Antibody Fv design against a PemK/MazF family toxin

A histidine in one of the target's loops, with a lysine as its next neighbour, is the most distinctive residue of this site. The target is a type II toxin-antitoxin system PemK/MazF family toxin from a Campylobacteraceae bacterium, possibly a single domain of it. All structures and binding changes described here came from computational prediction and scoring, with no laboratory measurement.

Target sequence: MKRIEQGDIYLVNFGRKYNSEIGKIRPAVIVQHDMLNRTLPHVRYKGVLVVPLTTDDVITEYKITVSKRENLHKDSFIIANWICTIDYTHILFEKGRLTKLRAQEIEELKKRICALM

Starting Fv: VH: EVQLQESGPSLVKPSQTLSLTCSVTGDSITSHRWSWIRKFPGNKLEYMGYIRYSESTFYHPSLKSRISITRDTSKNQYYLQLNSVTTEDTATYYCARSDLEYWGQGTSVTVSS VL: DIVLTQSPATLSVTPGDSVSLSCRASQSIIFLLHWYQQKSHESPRLLIKYADILESGIPSRFSGSGSGTDFTLSINSVETEDFGMYFCQQDLGDGLTFGGGTKLEIK

Modelled complex:
């Protein structure tokens, strides 16, 4: 079972068509604690909390810019209120990790997510 | 369902400006980037550029001096202007969402005297 | 610009044949390559994303492979509806480019 860490960005298959705008293959950042990531082999339902990225310039206060780097080849935006749970098996591990958020970016994302509540 | 449709003249004289409209239904143009692509005689495809909701644009370097992509969010339309056309601009023009999953049907434009 | 070179330019086959179409990039594009089909008088249709992921609604006789600079589109048992143009497209950064195309035609 491939190890995942908070802040990792992978390509994720969000499913076919339930939500056509989100149901596509997109980069997504893993936002859950590494404690939860370490428990994945031991739980029945392997849900992973993620936030999708988009290259579209959406106007929202919940947007965080992620400049292109490593295998993330386009300037992208994390849209914090698009947070969702996906099945671990929907992570496209064979395409490799695209990049990982820096600690400062993770903290900003957490702040934006908490502001939704 | 997302649908795109090009409209505009089929014949333009050399040195004039080519103006095309893309009408989008089934999606708001504010939620994505929107592109223009053209296909030359001989089946060569050229990516011309895109526009974001913020109105920032990307243009192919070879076209940068002649191209303008704009939009009207109230009509859910975006536009192509290509200035100073020559016969080499004869092509089928497509509008497309920038992930290139949804394309218009294409509109044939001939540049001729 | 990243140049994509498709070969062969024309491929003549009989329905039922299996074929492979080549796309080579002038520099590594890792897996950021997509394949399109364009039939006469139609707009391009996306077939394969990210080198090897089949688009929803595309028949399983289509498949893709490759990474880096060398990519292949395969059609197992060509059907009459498959004849037309095939384009590869690279998605590295904002400067998208297309290959010159391969024409698949009936022999």
């Amino acid at each position: 079972m491939k190890r995942i860490e908070q802040g990792d960005i992978y390509l994720v298959n969000f499913g076919r068509k339930y939500n056509s705008e989100i149901g596509k293959i997109r980069p997504a950042v893993i936002v859950q604690h590494d404690m939860l990531n370490r428990t994945l082999p031991h739980v029945r339902y392997k849900g992973v909390l993620v936030v999708p990225l988009t290259t579209d310039d959406v106007i929202t206060e919940y947007k965080i810019t992620v400049s292109k780097r490593e295998n993330l080849h386009k300037d992208s935006f994390i849209i914090a209120n698009w947070i969702c749970t996906i099945d671990y098996t929907h992570i496209l591990f064979e395409k490799g990790r695209l990049t990982k958020l820096r600690a400062q970016e993770i903290e900003e994302l957490k702040k934006r997510i908490c502001a939704l509540m | 369902e997302v649908q795109l449709q090009e409209s505009g003249p089929s014949l333009v004289k050399p040195s004039q400006t080519l103006s095309l409209t893309c009408s989008v239904t089934g999606d708001s143009i504010t939620s994505h980037r929107w592109s223009w692509i053209r296909k030359f005689p001989g089946n060569k495809l050229e990516y011309m550029g895109y526009i974001r909701y913020s109105e920032s644009t990307f243009y192919h370097p070879s076209l940068k001096s002649r191209i303008s992509i704009t939009r009207d969010t109230s009509k859910n339309q975006y536009y192509l202007q290509l200035n100073s056309v020559t016969t080499e601009d004869t092509a089928t023009y497509y509008c497309a969402r920038s992930d290139l999953e949804y394309w218009g049907q294409g509109t044939s434009v001939t540049v001729s005297s | 610009d990243i140049v994509l070179t498709q070969s062969p330019a024309t491929l003549s086959v009989t329905p039922g044949d299996s074929v492979s179409l080549s796309c080579r990039a002038s520099q590594s594009i890792i897996f950021l390559l997509h394949w399109y089909q364009q039939k006469s008088h139609e707009s391009p249709r996306l077939l394969i994303k990210y080198a090897d992921i089949l688009e929803s609604g595309i028949p399983s006789r289509f498949s893709g492979s490759g990474s880096g600079t060398d990519f292949t589109l395969s059609i197992n048992s060509v059907e009459t509806e498959d004849f037309g143009m095939y384009f590869c497209q690279q998605d590295l950064g904002d400067g998208l480019t297309f290959g010159g195309g391969t024409k698949l035609e009936i022999k």

HC and LC mark the antibody's heavy and light chains, numbered sequentially along each chain; residues without either label belong to the target. In the starting model, the LC met His73 and Lys74, along with a patch formed by strand residues Leu11 and Ile25 and helical Lys95. The HC lay along the loop from Thr55 to Ile59 and approached Glu21 and Lys24. Each variant was made from, and compared with, the best design so far.

Variant 1. HC Arg52Lys changed a CDR-H2 residue that rested against Asp57. The replacement was predicted to impair binding severely, and no reliable complex emerged. Since the charge was preserved, the loss may reflect arginine's longer reach and flat guanidinium group, which can both pack and donate several hydrogen bonds.

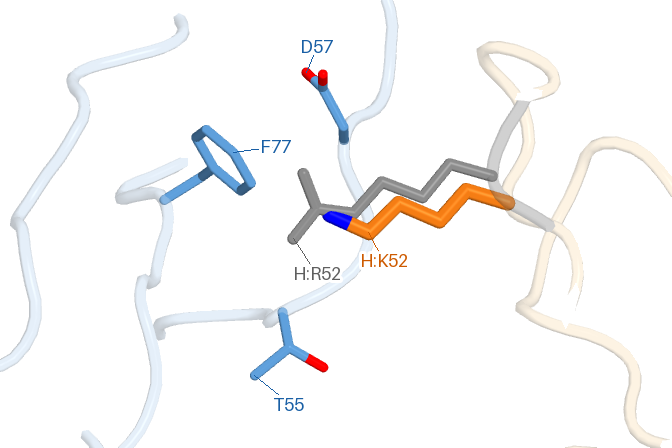
HC Arg52Lys near target Thr55, Asp57 and Phe77, with the old side chain gray, the new one orange and target residues blue. Each close-up shows one of several predicted models, with close polar atoms joined by dashes; the text goes by what most predictions agree on, which may be fewer bonds.

Variant 2. HC Asp99Tyr/LC Asp91Tyr replaced a CDR-H3 residue that only grazed Lys24 and a CDR-L3 residue that formed a salt bridge with Lys74. The pair was far inferior by the score and could not be placed with confidence. Two acids near lysines had become bulky, neutral rings. Losing the Lys74 bridge was a plausible cause, but the replacements were not separated.

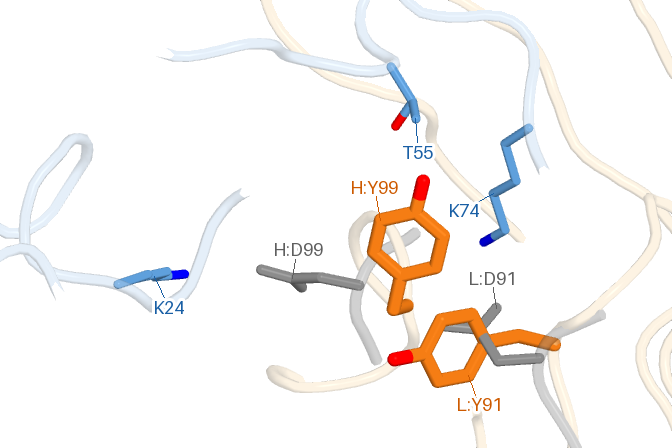
HC Asp99Tyr/LC Asp91Tyr laid onto the earlier design's pose, with target Lys24, Thr55 and Lys74.

Variant 3. In HC Tyr102Asp/LC Ile53Thr, the CDR-H3 tyrosine had no consistent target contact, while the CDR-L2 isoleucine lay against Ile25 and Lys95. This variant was expected to be a much weaker binder, and its position on the target was uncertain. Threonine may have offered too little nonpolar surface, or the aspartate may have unsettled CDR-H3.

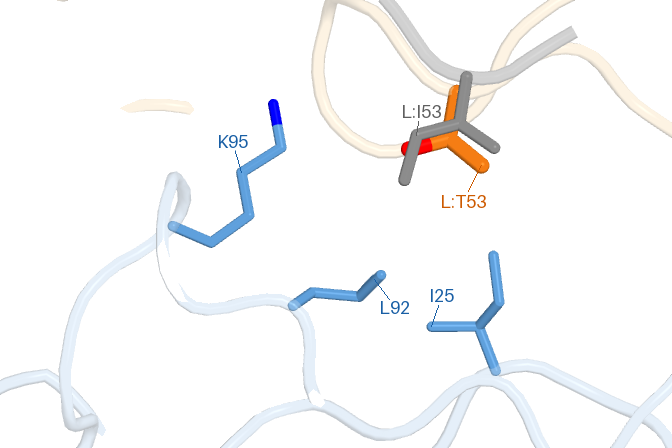
LC Ile53Thr laid onto the earlier design's pose, with target Ile25, Leu92 and Lys95.

Variant 4. LC Phe31Arg/LC Asp52Phe altered two partners of Lys95: the CDR-L1 phenylalanine packed against it and Leu11, and the CDR-L2 aspartate paired with its charge. Predicted binding was greatly impaired, with no dependable pose. Removing an acid while adding a base probably suited this lysine poorly, though neither replacement could be blamed alone.

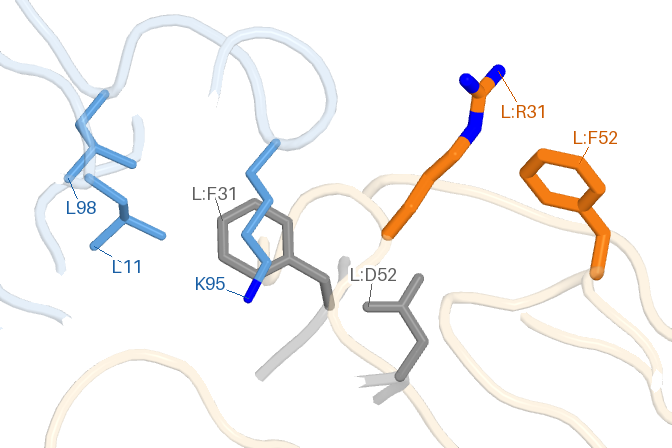
LC Phe31Arg/LC Asp52Phe with target Leu11, Lys95 and Leu98.

Variant 5. HC Glu101Pro changed a CDR-H3 residue that made no regular contact with the target. By the score it was greatly inferior, and no convincing complex was found. The contacts did not explain this; proline may have distorted the short loop.

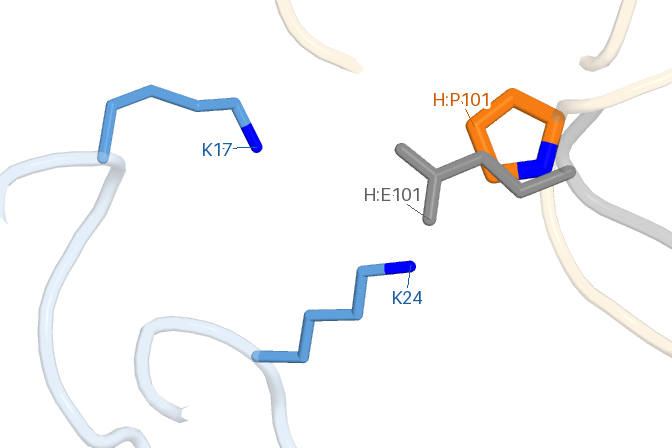
HC Glu101Pro laid onto the earlier design's pose, with target Lys17 and Lys24.

Variant 6. LC Leu92Tyr replaced a CDR-L3 leucine that leaned on His73. The result was expected to be a weaker binder and lacked a trustworthy pose. Although tyrosine can stack with histidine, its ring may have been too large for this position.

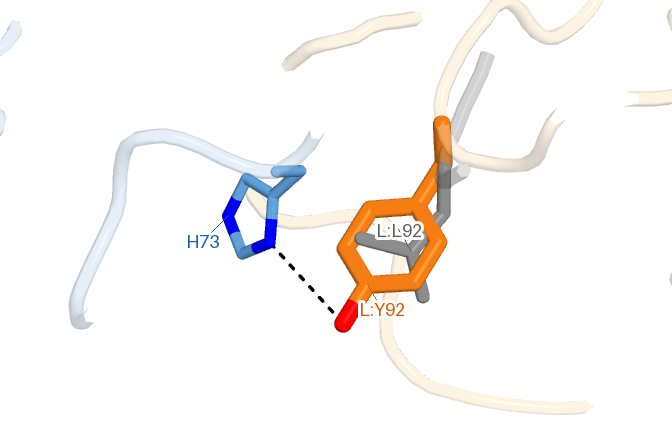
LC Leu92Tyr beside target His73.

Variant 7. LC Ile30Arg changed another residue packed against His73, this time in CDR-L1. It was predicted to improve binding and became the best design so far. The arginine lay against Asn71 instead, suggesting that a long side chain with a polar tip suited this polar loop better than a short, branched hydrocarbon.

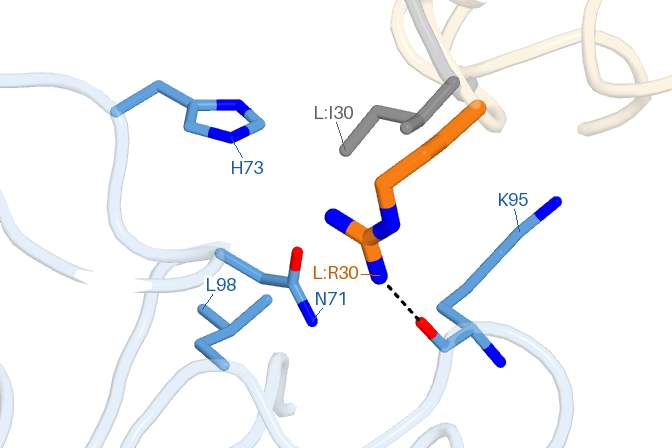
LC Ile30Arg with target Asn71, His73, Lys95 and Leu98.

Variant 8. LC Arg30Gly removed the side chain that now touched Asn71. A much weaker binder was expected, and the complex could not be modelled reliably. Glycine left nothing to reach the target loop and may also have loosened CDR-L1.

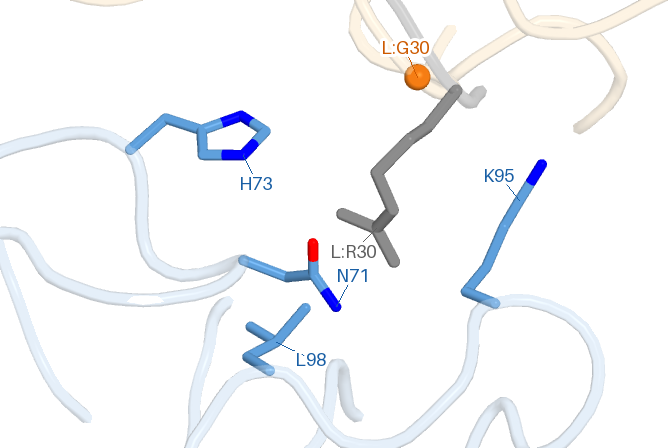
LC Arg30Gly with target Asn71, His73, Lys95 and Leu98.

Variant 9. HC Asp99Glu lengthened the acid that brushed Lys24. Predicted binding was essentially unchanged, so the replacement was not kept. The glutamate came near the like charge of Asp56, while HC Ser98 gained a hydrogen bond to Asp56 and LC Arg30 gained packing on His73. These gains and the repulsion may have cancelled.

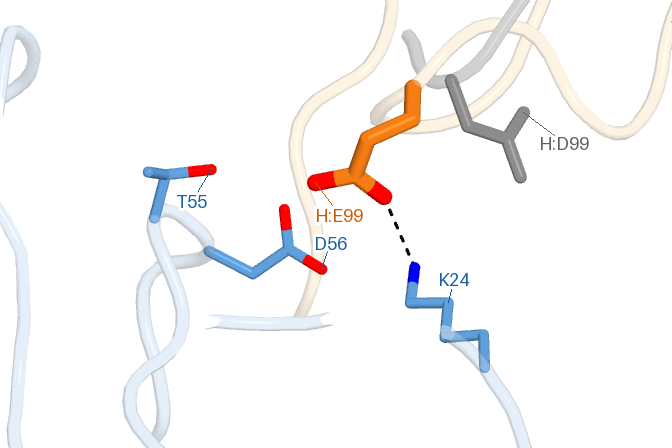
HC Asp99Glu with target Lys24, Thr55 and Asp56.

Variant 10. LC Arg30Pro put a compact ring in place of the arginine against Asn71. It was inferior by the score. Proline made only glancing contact with His73, and added packing of LC Ile53 on Lys95 did not make up the difference. Like glycine, it probably lacked the reach to engage the loop.

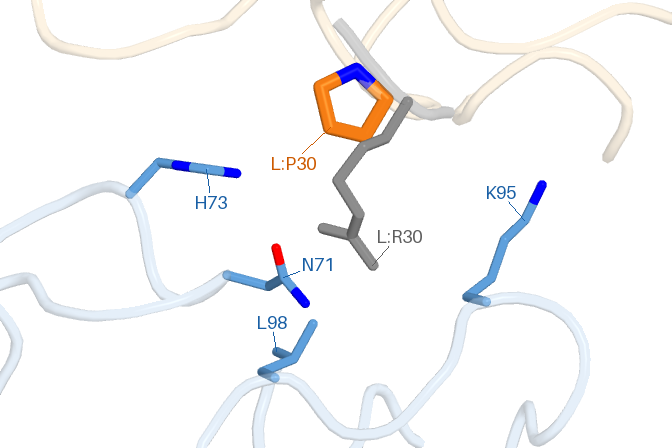
LC Arg30Pro with target Asn71, His73, Lys95 and Leu98.

Variant 11. LC Arg30Glu reversed the charge of the same Asn71 contact. The variant was comparable by the score, and arginine stayed. Glutamate packed against His73 and hydrogen-bonded to it. Taken together, the replacements at this position suggested that length and a polar end mattered more than the sign of the charge.

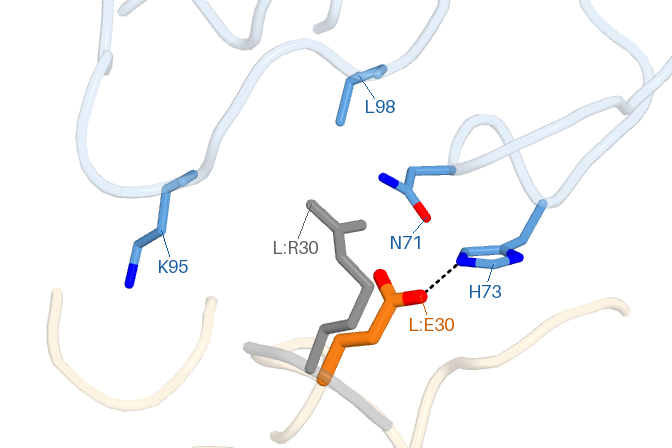
LC Arg30Glu with target Asn71, His73, Lys95 and Leu98.

Variant 12. HC Asp99Glu/LC Leu92Thr changed the acid at the edge of Lys24 and the leucine against His73. The two were predicted to leave binding about the same and were not adopted. The glutamate found no lasting partner, and the threonine scarcely reached His73. HC His32 gained a backbone hydrogen bond to Asp56, while HC Arg52 lost its packing on Asp57. In this pairing at least, LC position 92 appeared to tolerate a smaller residue, in contrast to the larger tyrosine.

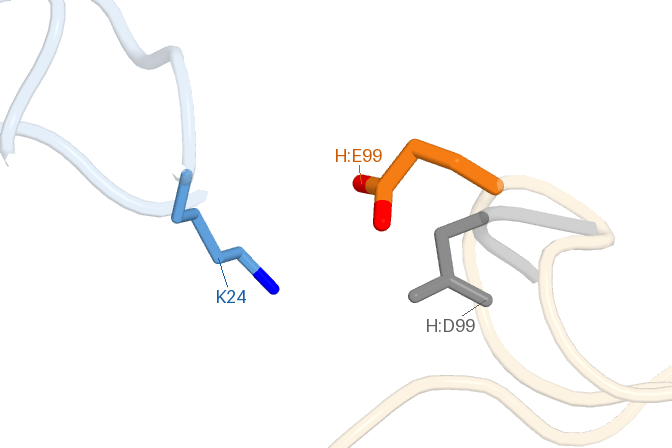
HC Asp99Glu near target Lys24.

Variant 13. LC Asp91Ser exchanged the salt-bridge partner of Lys74 for a small hydroxyl side chain. This was predicted to impair binding sharply, and no credible pose remained. Serine could hardly have been too bulky, which pointed to the missing negative charge.

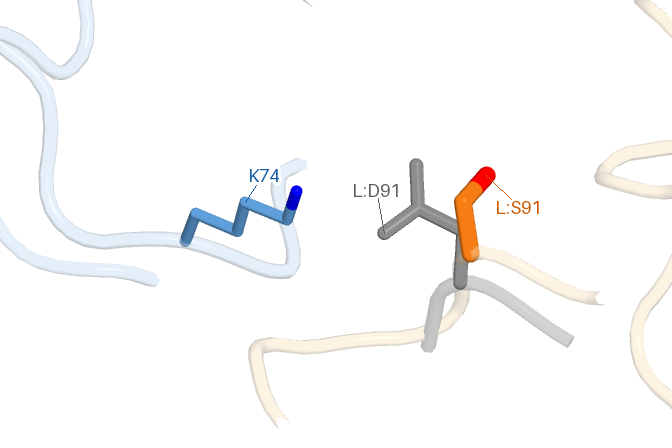
LC Asp91Ser beside target Lys74.

Variant 14. LC Asp91Thr replaced the same Lys74 partner with a branched residue closer to aspartate in size. It too was expected to be a far weaker binder, with an unresolved placement. All three variants that neutralized this position had fared badly, supporting the inference that the salt bridge anchored the LC.

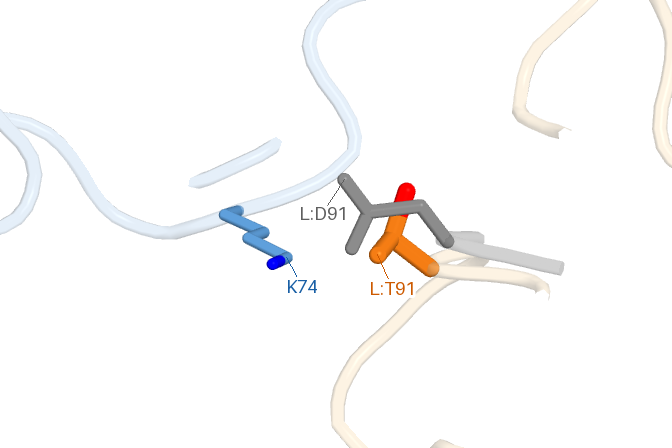
LC Asp91Thr beside target Lys74.

Variant 15. HC Asp99Glu/LC Leu32Tyr combined the longer acid near Lys24 with a replacement of the CDR-L1 leucine that packed on His73. The pair was superior by the score, and both were carried forward. The tyrosine kept the His73 packing and added a hydrogen bond to the Asn71 backbone. The glutamate formed a salt bridge with Lys24, though it remained close to Asp56. Because HC Asp99Glu alone had made little difference, the tyrosine probably drove the gain, perhaps with help from the new bridge.

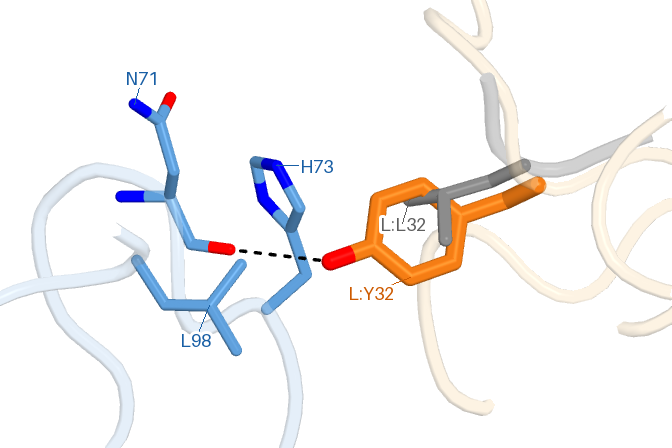
LC Leu32Tyr with target Asn71, His73 and Leu98.

Variant 16. HC Arg33Pro replaced a CDR-H1 arginine that hydrogen-bonded to Thr55, made a backbone hydrogen bond and a salt bridge with Asp56, and sat near the like charge of Lys74. The replacement was predicted to improve binding greatly and was kept. Proline simply packed against Asp56. Nearby, HC Arg52 gained a salt bridge with Asp57, and HC Tyr53 gained a backbone hydrogen bond to Asp56 and packing on Val58. Removing the long, positive side chain probably relieved repulsion from Lys74 and let CDR-H2 settle against the target loop, outweighing the lost bonds.

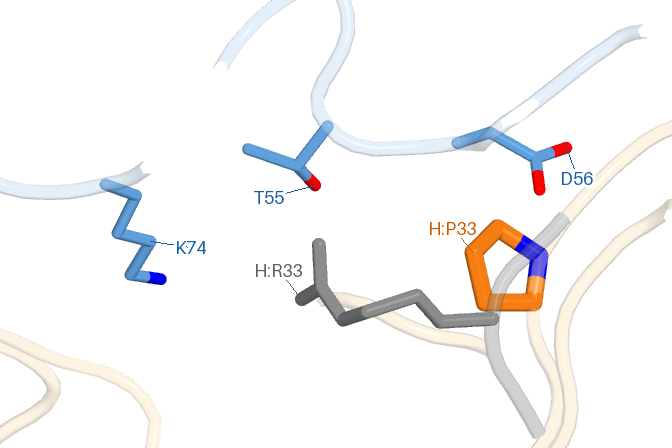
HC Arg33Pro with target Thr55, Asp56 and Lys74.

Variant 16 was the best design overall, carrying HC Arg33Pro/HC Asp99Glu/LC Ile30Arg/LC Leu32Tyr. It was expected to be a much stronger binder than the starting Fv, and its interface was modelled with confidence.

Final Fv: VH: EVQLQESGPSLVKPSQTLSLTCSVTGDSITSHPWSWIRKFPGNKLEYMGYIRYSESTFYHPSLKSRISITRDTSKNQYYLQLNSVTTEDTATYYCARSELEYWGQGTSVTVSS VL: DIVLTQSPATLSVTPGDSVSLSCRASQSIRFYLHWYQQKSHESPRLLIKYADILESGIPSRFSGSGSGTDFTLSINSVETEDFGMYFCQQDLGDGLTFGGGTKLEIK

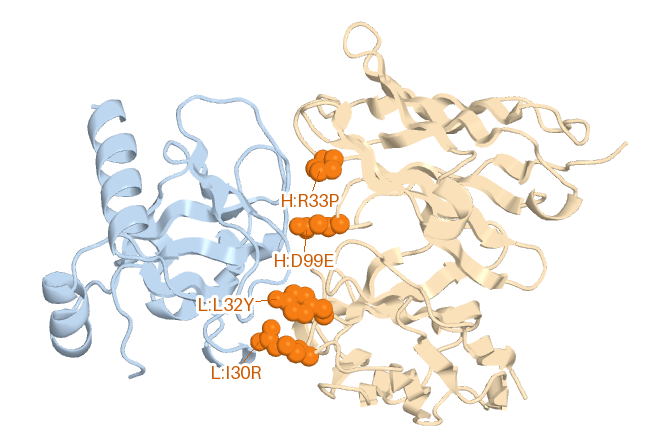
The whole final complex, with the target pale blue, the binder pale orange and the side chains that differ from the start as orange spheres.

On the LC, the predictions favored an aspartate at position 91 for Lys74, and a long polar residue at 30 with a tyrosine at 32 for Asn71 and His73. In the final model, LC Arg30 hydrogen-bonded to both of those target residues, while LC Tyr32 retained only its His73 packing. LC Phe31, Tyr50 and Ile53 covered the Leu11, Ile25 and Lys95 patch, with LC Asp52 pairing with the lysine. Evidence for keeping this group came only from the contacts and from double replacements.

On the HC, the predictions favored proline at 33 against Asp56 and arginine at 52 for Asp57. HC Ser54 and Ser56 added hydrogen bonds to Asp57, and HC Tyr53 covered Val58 and Ile59. Either acid seemed acceptable at HC 99, whose bridge to Lys24 did not persist in the final model.

The predictions disfavored neutral residues at LC 91, glycine or proline at LC 30, tyrosine at LC 92, lysine at HC 52, proline at HC 101, and arginine at HC 33, where its charge lay close to Lys74.